A minibinder for the anti-sigma-F factor antagonist RsfB

We begin with a 93-residue minibinder that lays one of its strands alongside a strand of its target, the anti-sigma-F factor antagonist RsfB from Amycolatopsis. The structures, like the effect of every mutation, are inferred by computation rather than measured.

Here is the target: MHSNAPPLSLTVVCPLGRPVTTLTRTAKSTVVSLAGDLDAADVRRLRRIVSGELGLRPPALLVDLTDVPFCSARVLKFLAEQADDARAVGVRFAVVAQQRAVLRPLALLGLDRVLPVVGSLDEAVLNARTRRRTAQPIAPPPWLKRTRPLWTNPP

And here is the starting binder: MEKITKAVFKVPYEAALRILDRFYTEETKKKGILPLLVKTPAGHWYKFNFVFKNKSVYVYVISPNADEREEEIKELLRQLFGDKNAKIEYIKQ

Co-folded model of the target and the binder:
């Protein structure tokens, strides 16, 4: 750390625009908070933010879906791709969600094996600090096509 | 007592480009570059207005007592850029 002061937290509030409400970076994690229904049209913006933050190699990257009442299959696949990319570079990745509108489609799509989900932000922060990567790698489903992370693109 | 003041910093060009790419949409770019609003746990709010002039980029920072918070703002900008080594120059007036 360049500064000897404790790492500052920051929260970006504007001009993020829907579906992203805030982006919060701390010494322990980066949290991207989303709200509203998520569909395929949102993937481009989500990729810019989520893949960009992954490129900064935070200790943990969390996507908070608590305020998301509906999440399309395309967005869930995108999040699973991000989880796989995070694993490849040693960043813990998880989605924060409790609602059936997220959990049920994840299970039906077989994505619950590759996309870690935690029930609350507090749980995610604790698990990110204490959990190890001890579970063996899980191969992505054959139909899950990986995309090159945005942070590897030339400027 | 807190007064809303302004502070100006020169920042690395590529760092500013990443901010535009990350946090702005094509629609907001067409309307001009809106201020980036950031807050800290201490309750401070900052408006960062990025101004591109030729090959230089300046950030006009509006916040309570901005002109008294040079080092805090530099650190916040480095965290925003994701680059702890970003060379940031405070433009004293």
């Amino acid at each position: 750390m360049h500064s000897n002061a404790p790492p500052l937290s920051l929260t970006v509030v504007c001009p993020l625009g829907r579906p992203v409400t805030t982006l919060t970076r701390t010494a322990k994690s980066t949290v991207v908070s989303l709200a509203g229904d998520l569909d395929a049209a949102d993937v481009r913006r989500l990729r810019r933010i989520v893949s960009g933050e992954l490129g900064l190699r935070p200790p943990a990257l969390l996507v908070d879906l608590t305020d998301v009442p509906f999440c399309s299959a395309r967005v869930l696949k995108f999040l699973a791709e991000q989880a796989d990319d995070a694993r490849a570079v040693g960043v813990r990745f998880a989605v924060v969600a409790q609602q059936r509108a997220v959990l049920r489609p994840l299970a039906l799509l077989g994505l619950d094996r590759v996309l870690p989900v935690v029930g609350s932000l507090d749980e995610a922060v604790l698990n990110a600090r204490t959990r190890r990567r001890t579970a063996q790698p899980i191969a992505p489903p054959p139909w899950l096509k990986r995309t090159r992370p945005l942070w590897t693109n030339p400027p | 007592m807190e007064k809303i003041t302004k502070a100006v910093f020169k920042v690395p060009y590529e760092a500013a480009l990443r901010i535009l790419d990350r946090f702005y949409t094509e629609e907001t770019k067409k309307k001009g570059i809106l201020p980036l609003l950031v807050k800290t746990p201490a309750g401070h709010w900052y408006k960062f207005n990025f101004v591109f002039k030729n090959k230089s980029v300046y950030v006009y920072v509006i916040s309570p007592n901005a002109d008294e918070r040079e080092e805090e703002i530099k650190e916040l900008l480095r965290q925003l850029f994701g680059d702890k080594n970003a060379k940031i120059e405070y433009i004293k007036q």

The binder's second strand pairs with the target through backbone hydrogen bonds, from Leu37 to target Val13 and from Lys39 to target Thr11. On the binder's first helix, Asp21 and Arg22 form salt bridges with target Arg48 and Glu53, respectively, while Phe23 rests against target Val12 and Leu23. Its third helix meets target Leu8 and Arg25. Each mutant is made from, and compared with, the best design so far, which we call the incumbent.

1. We try D21Q+L80Y, and predicted affinity falls sharply. Glutamine removes the charge that pairs binder Asp21 with target Arg48, and tyrosine adds bulk where the third helix's backbone bonds to target Arg25. The mutant cannot be placed reliably on the target, and either mutation could be responsible.

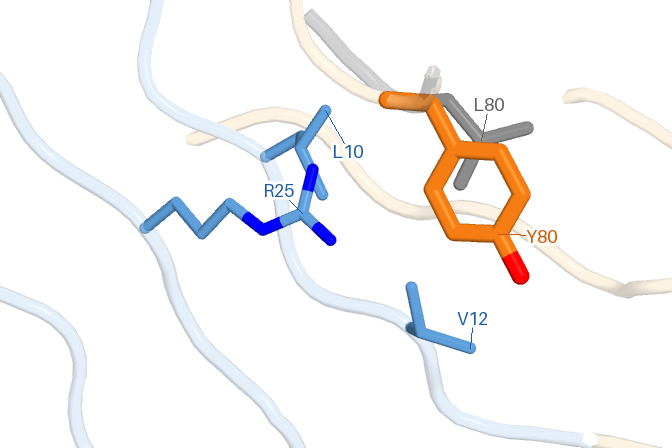
L80Y, overlaid on the incumbent's pose, with the old side chain gray, the new one orange, and target Leu10, Val12 and Arg25 blue. These views use one predicted model apiece and draw its polar contacts as dashes; the text goes by what most predictions agree on, which may be fewer bonds.

2. With F81V, computed binding goes far down. Binder Phe81, in the third helix, only grazes target Arg25, so its contacts do not explain the loss, and the mutant's placement is uncertain. Perhaps the ring supports the binder's own fold.

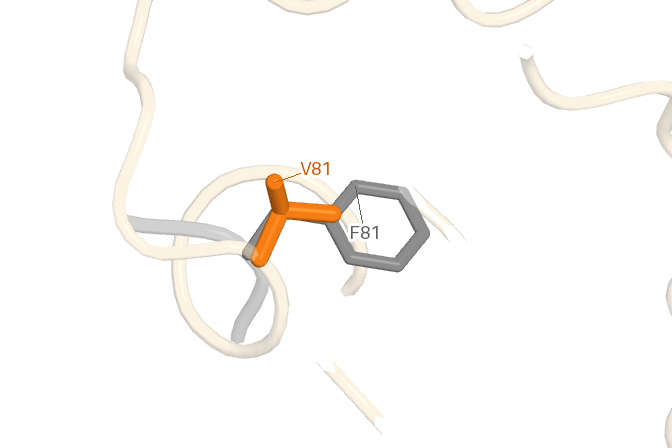
F81V, overlaid on the incumbent's pose, with no target residue near enough to draw.

3. F23Y is predicted to destabilize the complex severely. Binder Phe23 lies against two nonpolar target side chains, Val12 and Leu23. We have no dependable structure for the mutant, but tyrosine's added hydroxyl may be crowded there, or buried without a hydrogen-bonding partner.

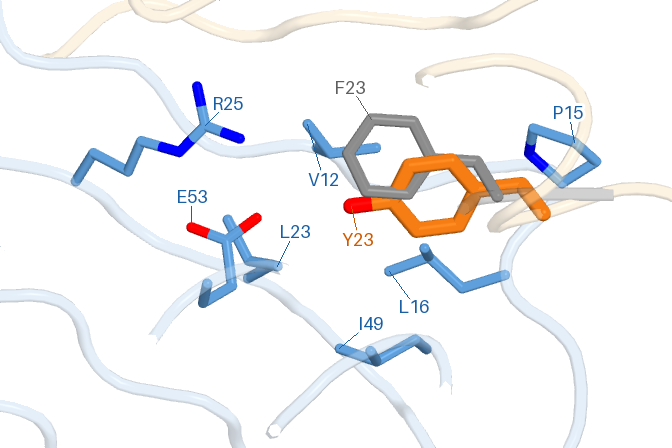
F23Y, overlaid on the incumbent's pose, among target residues including Val12, Leu23 and Ile49.

4. For L76F, predicted binding is reduced. Leu76, on the binder's third helix, makes only glancing contact with target Leu10. The larger ring may be hard to accommodate, although the mutant's pose is too uncertain to tell.

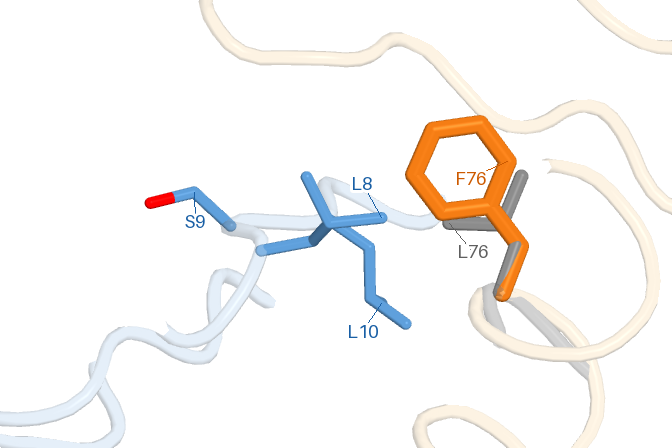
L76F, overlaid on the incumbent's pose, beside target Leu8, Ser9 and Leu10.

5. The predicted effect of V38R is strongly negative. Binder Val38 sits in the pairing strand, lightly brushing target Leu10, Thr11 and Val12. No convincing arrangement emerges with arginine, whose long, charged side chain probably suits this largely nonpolar stretch poorly.

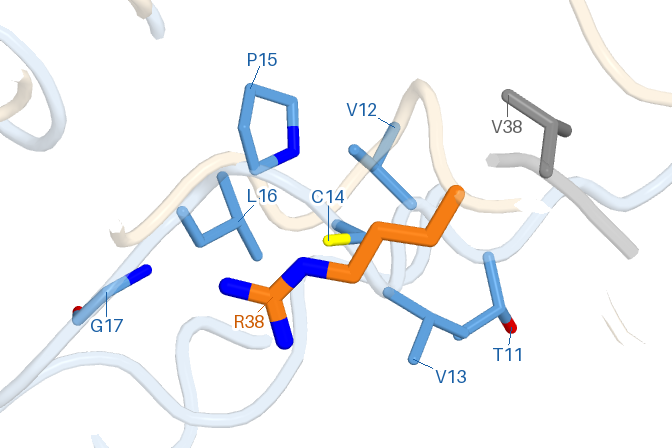
V38R, overlaid on the incumbent's pose, along target Thr11 through Gly17.

6. One position along, K39Y lowers predicted affinity. Binder Lys39 holds target Thr11 through the backbone, which tyrosine could in principle do too. The mutant's contacts cannot be assigned with confidence, so the reason stays open.

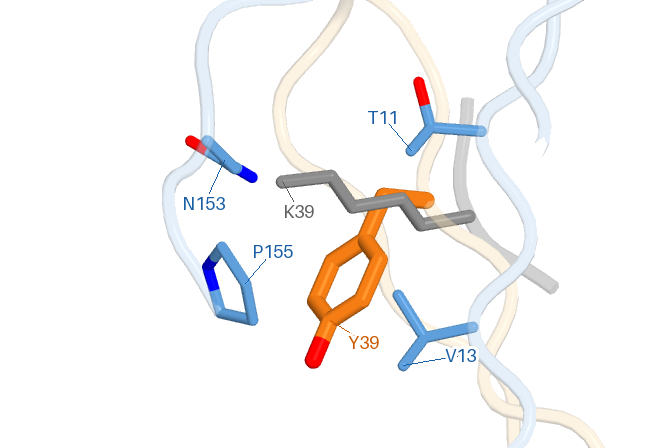
K39Y, with target Thr11, Val13, Asn153 and Pro155.

7. With L37E, computed binding goes down. Binder Leu37 supplies the backbone link to target Val13, and the mutant has no trustworthy pose. Glutamate is charged and less inclined to form a strand, either of which might unsettle the pairing. The starting design is still our incumbent.

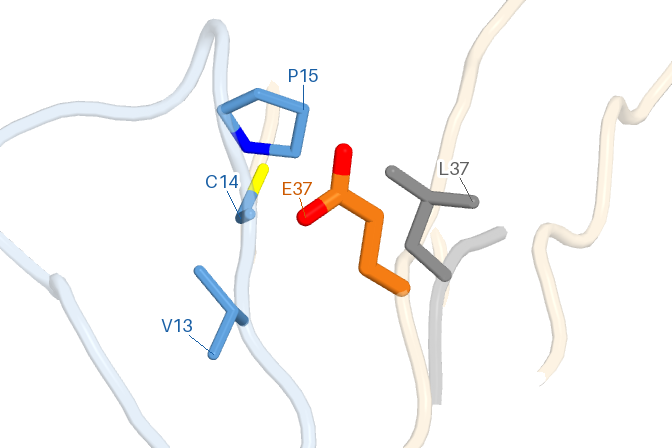
L37E, with target Val13, Cys14 and Pro15.

8. We try Y24G, and predicted binding is improved. Tyr24, in the loop after the binder's first helix, has no consistent target contact, whereas Gly24 hydrogen-bonds through its backbone to target Arg48. The binder shifts, bringing its Pro35 onto target Pro15 and Leu16, though its Gln79 loses a bond to target Leu8 and its Lys29 approaches the like-charged Arg48. Glycine's flexibility or small size may permit this new seating. Y24G is carried forward.

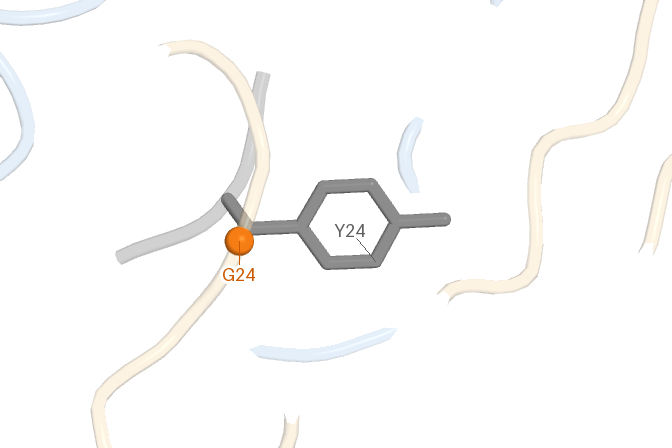
Y24G, with the old binder overlaid on the new pose and no target residue near enough to draw.

9. For K47L+G82A, predicted affinity rises. In the binder's third strand, Lys47 lies against target Leu144 and Trp151, and leucine keeps only the tryptophan contact. In a binder loop, Ala82 reaches target Leu56, where glycine has no lasting contact, and elsewhere binder Ser63 meets target Trp143. Both mutations offer nonpolar side chains to nonpolar partners, but we cannot divide the credit. Both join the incumbent.

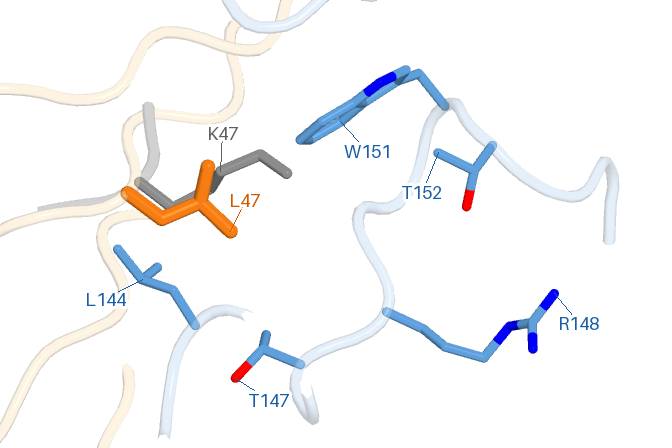
K47L, with target residues including Leu144, Arg148 and Trp151.

10. With I4M+R22A, predicted binding is greatly reduced. Binder loop residue 4 touches target Trp143 as either isoleucine or methionine. Binder Arg22, although near the positive target Arg25, lies across target Ile49 and Gly52, bonds to the Gly52 backbone and pairs with Glu53. Alanine merely skims that target helix. This loss looks the likelier cause, though the pair does not isolate it.

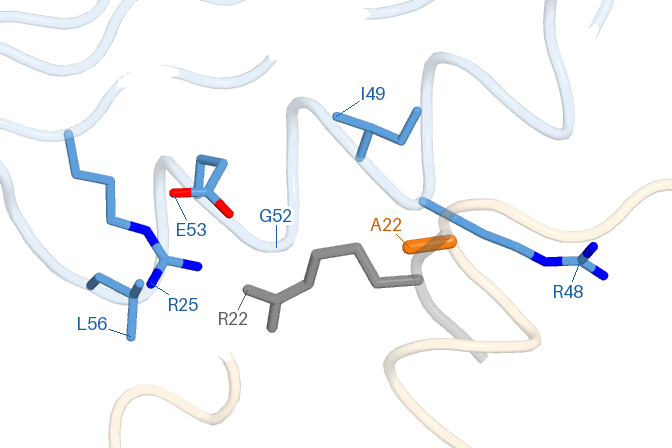
R22A, facing target residues including Ile49, Gly52 and Glu53.

11. L36I+L80F has a large negative predicted effect. In the pairing strand, binder Leu36 contacts target Val12 and Cys14, while isoleucine scarcely reaches Val12. Binder residue 80 moves from target Leu10 to Val12 and keeps its backbone bond to Arg25. Contacts with target Pro15, Leu16 and Trp143 are also lost. Both replacements are hydrophobic, which suggests that shape matters at one or both positions.

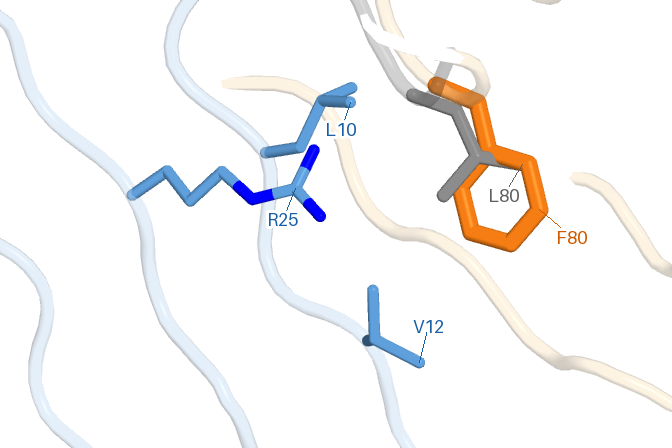
L80F, with target Leu10, Val12 and Arg25.

12. For R22W+A82Q, computed binding drops steeply. Tryptophan cannot reproduce binder Arg22's salt bridge to target Glu53, and glutamine puts a longer, polar group where binder Ala82 meets target Leu56. Either could hurt, and the mutant's placement is too doubtful to say more.

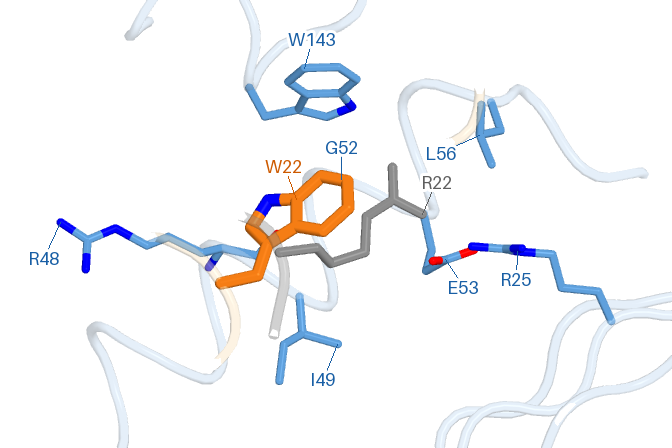
R22W, with target residues including Ile49, Glu53 and Leu56.

13. L76A is predicted to stabilize the complex. Alanine, like leucine, hardly touches target Leu10, so the changes appear elsewhere. Binder Val38 takes over from Leu80 against target Leu10, binder Pro41 takes over from Gln79 against target Leu8, and binder Lys6 gains target Pro155. Taken with L76F, this suggests that less bulk here lets neighboring parts settle. This mutant becomes the incumbent.

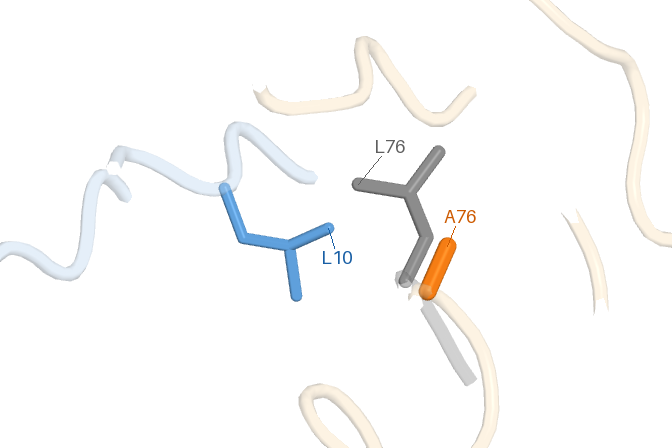
L76A, beside target Leu10.

14. With P41S, predicted binding is essentially unchanged. The binder's loop proline rests on target Leu8 and Ser9, while serine instead hydrogen-bonds to the Ser9 backbone through both its backbone and its side chain. Packing seems to be traded about evenly for polar bonds, and we keep Pro41.

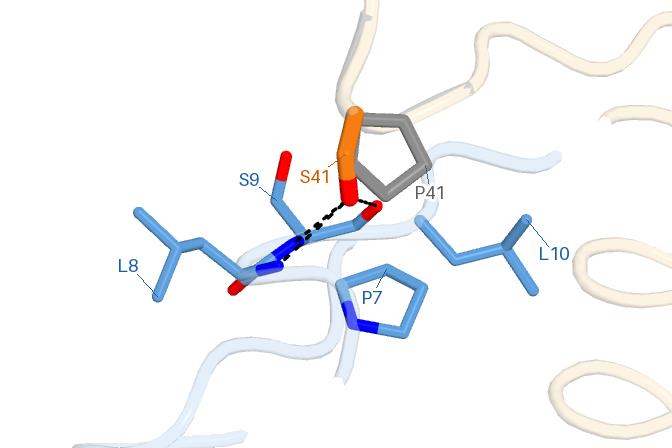
P41S, along target Pro7 through Leu10.

15. S63G leaves predicted affinity about level. Ser63, in the binder's fourth strand, leans on target Trp143, which glycine only brushes. Binder Asn49 gains contact with target Trp151, while binder Leu37 and Trp45 lose some packing. The serine side chain appears dispensable, but the incumbent stands.

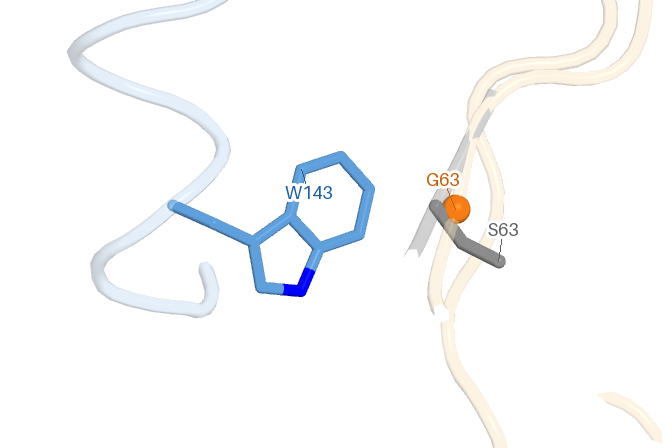
S63G, beside target Trp143.

16. The predicted effect of V51I is roughly neutral. Valine and isoleucine both reach from the binder's third strand to target Pro154, and the extra carbon finds no new partner. Val51 stays.

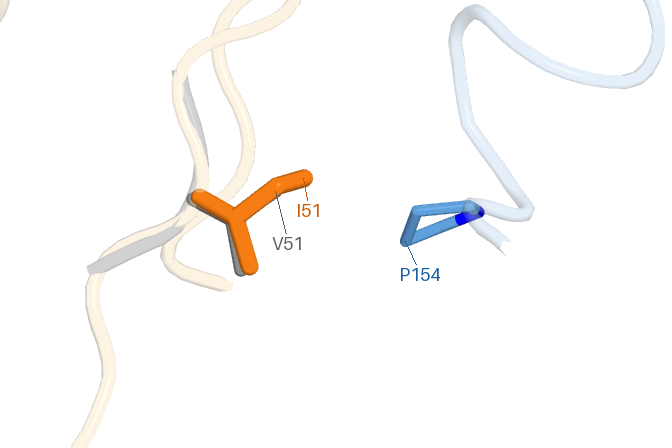
V51I, beside target Pro154.

17. With R22M, predicted affinity falls a long way. Methionine still touches target Glu53, but loses the salt bridge, the bond to Gly52 and the packing against Ile49 and Gly52. The backbone bonds that binder Phe23 and Gly24 make to target Arg45 in the incumbent go too. This single mutation isolates Arg22, and suggests that a long side chain needs arginine's charge and hydrogen-bond donors to serve here.

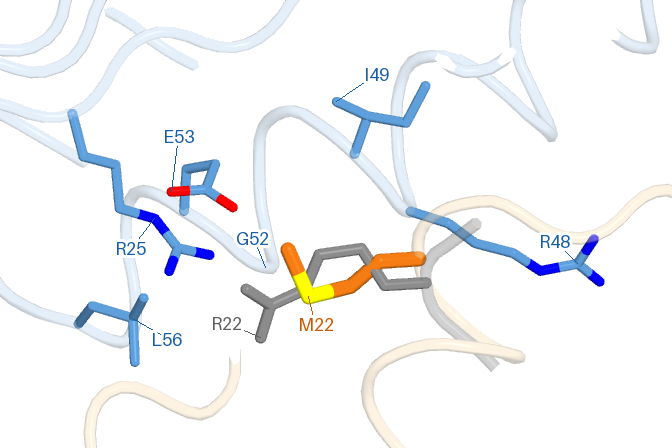
R22M, facing target residues including Ile49, Gly52 and Glu53.

18. For P64L, computed binding holds about steady. Either residue in this binder loop lies against target Trp143. Other contacts reshuffle, with binder Ile33 gaining target Trp151 and losing Pro154, apparently to no net advantage. We keep Pro64.

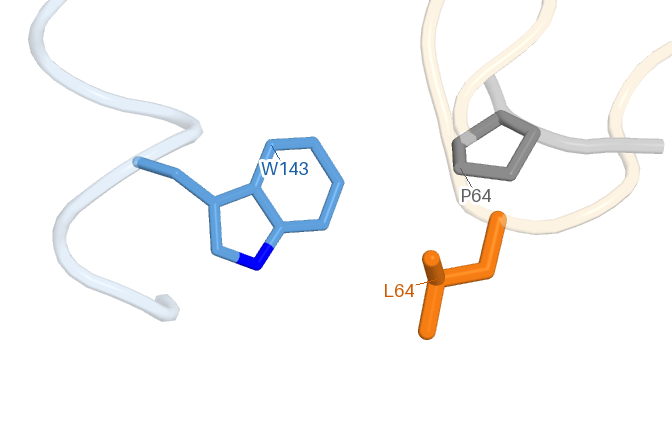
P64L, beside target Trp143.

The best design overall is mutant 13, which carries Y24G+K47L+L76A+G82A. Its predicted binding is much improved over the start, and its interface is modelled with confidence.

Its sequence is: MEKITKAVFKVPYEAALRILDRFGTEETKKKGILPLLVKTPAGHWYLFNFVFKNKSVYVYVISPNADEREEEIKEALRQLFADKNAKIEYIKQ

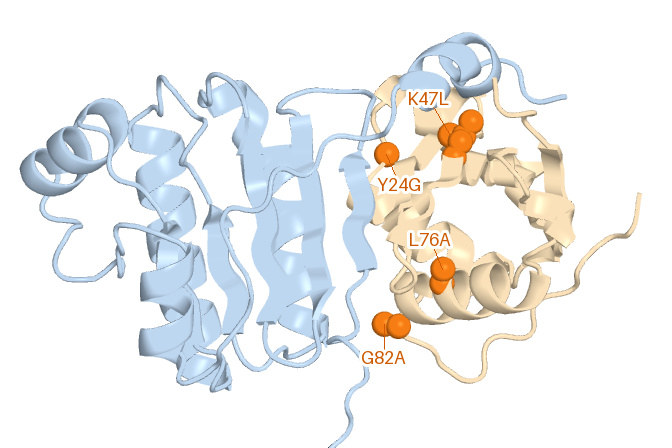
The whole final complex, with the target pale blue, the binder pale orange, and the side chains that differ from the start as orange spheres.

So what does RsfB want from a binder? The predictions favor a strand paired with target Thr11 and Val13, carrying Leu36, Leu37, Val38 and Lys39, with the first three facing nonpolar partners. They favor arginine at binder position 22, to engage target Gly52 and Glu53, and phenylalanine at 23, against target Cys14 and Leu23. In the best model, binder Leu37, Trp45 and Leu47 also offer a hydrophobic surface to the target's C-terminal region, including Leu144 and Trp151.

Around these anchors, the predictions prefer small residues, glycine at binder position 24 and alanine at 76, along with Leu47 and Ala82 as a pair. Positions 41, 51, 63 and 64 each tolerate the one substitution tried. The changes to avoid, by the same predictions, are replacing Arg22, adding a hydroxyl to Phe23, putting glutamate at 37 or arginine at 38, placing an aromatic ring at 39 or 76, and shrinking Phe81 to valine. Aromatic residues at 80 are suspect too, although we see them only alongside other mutations.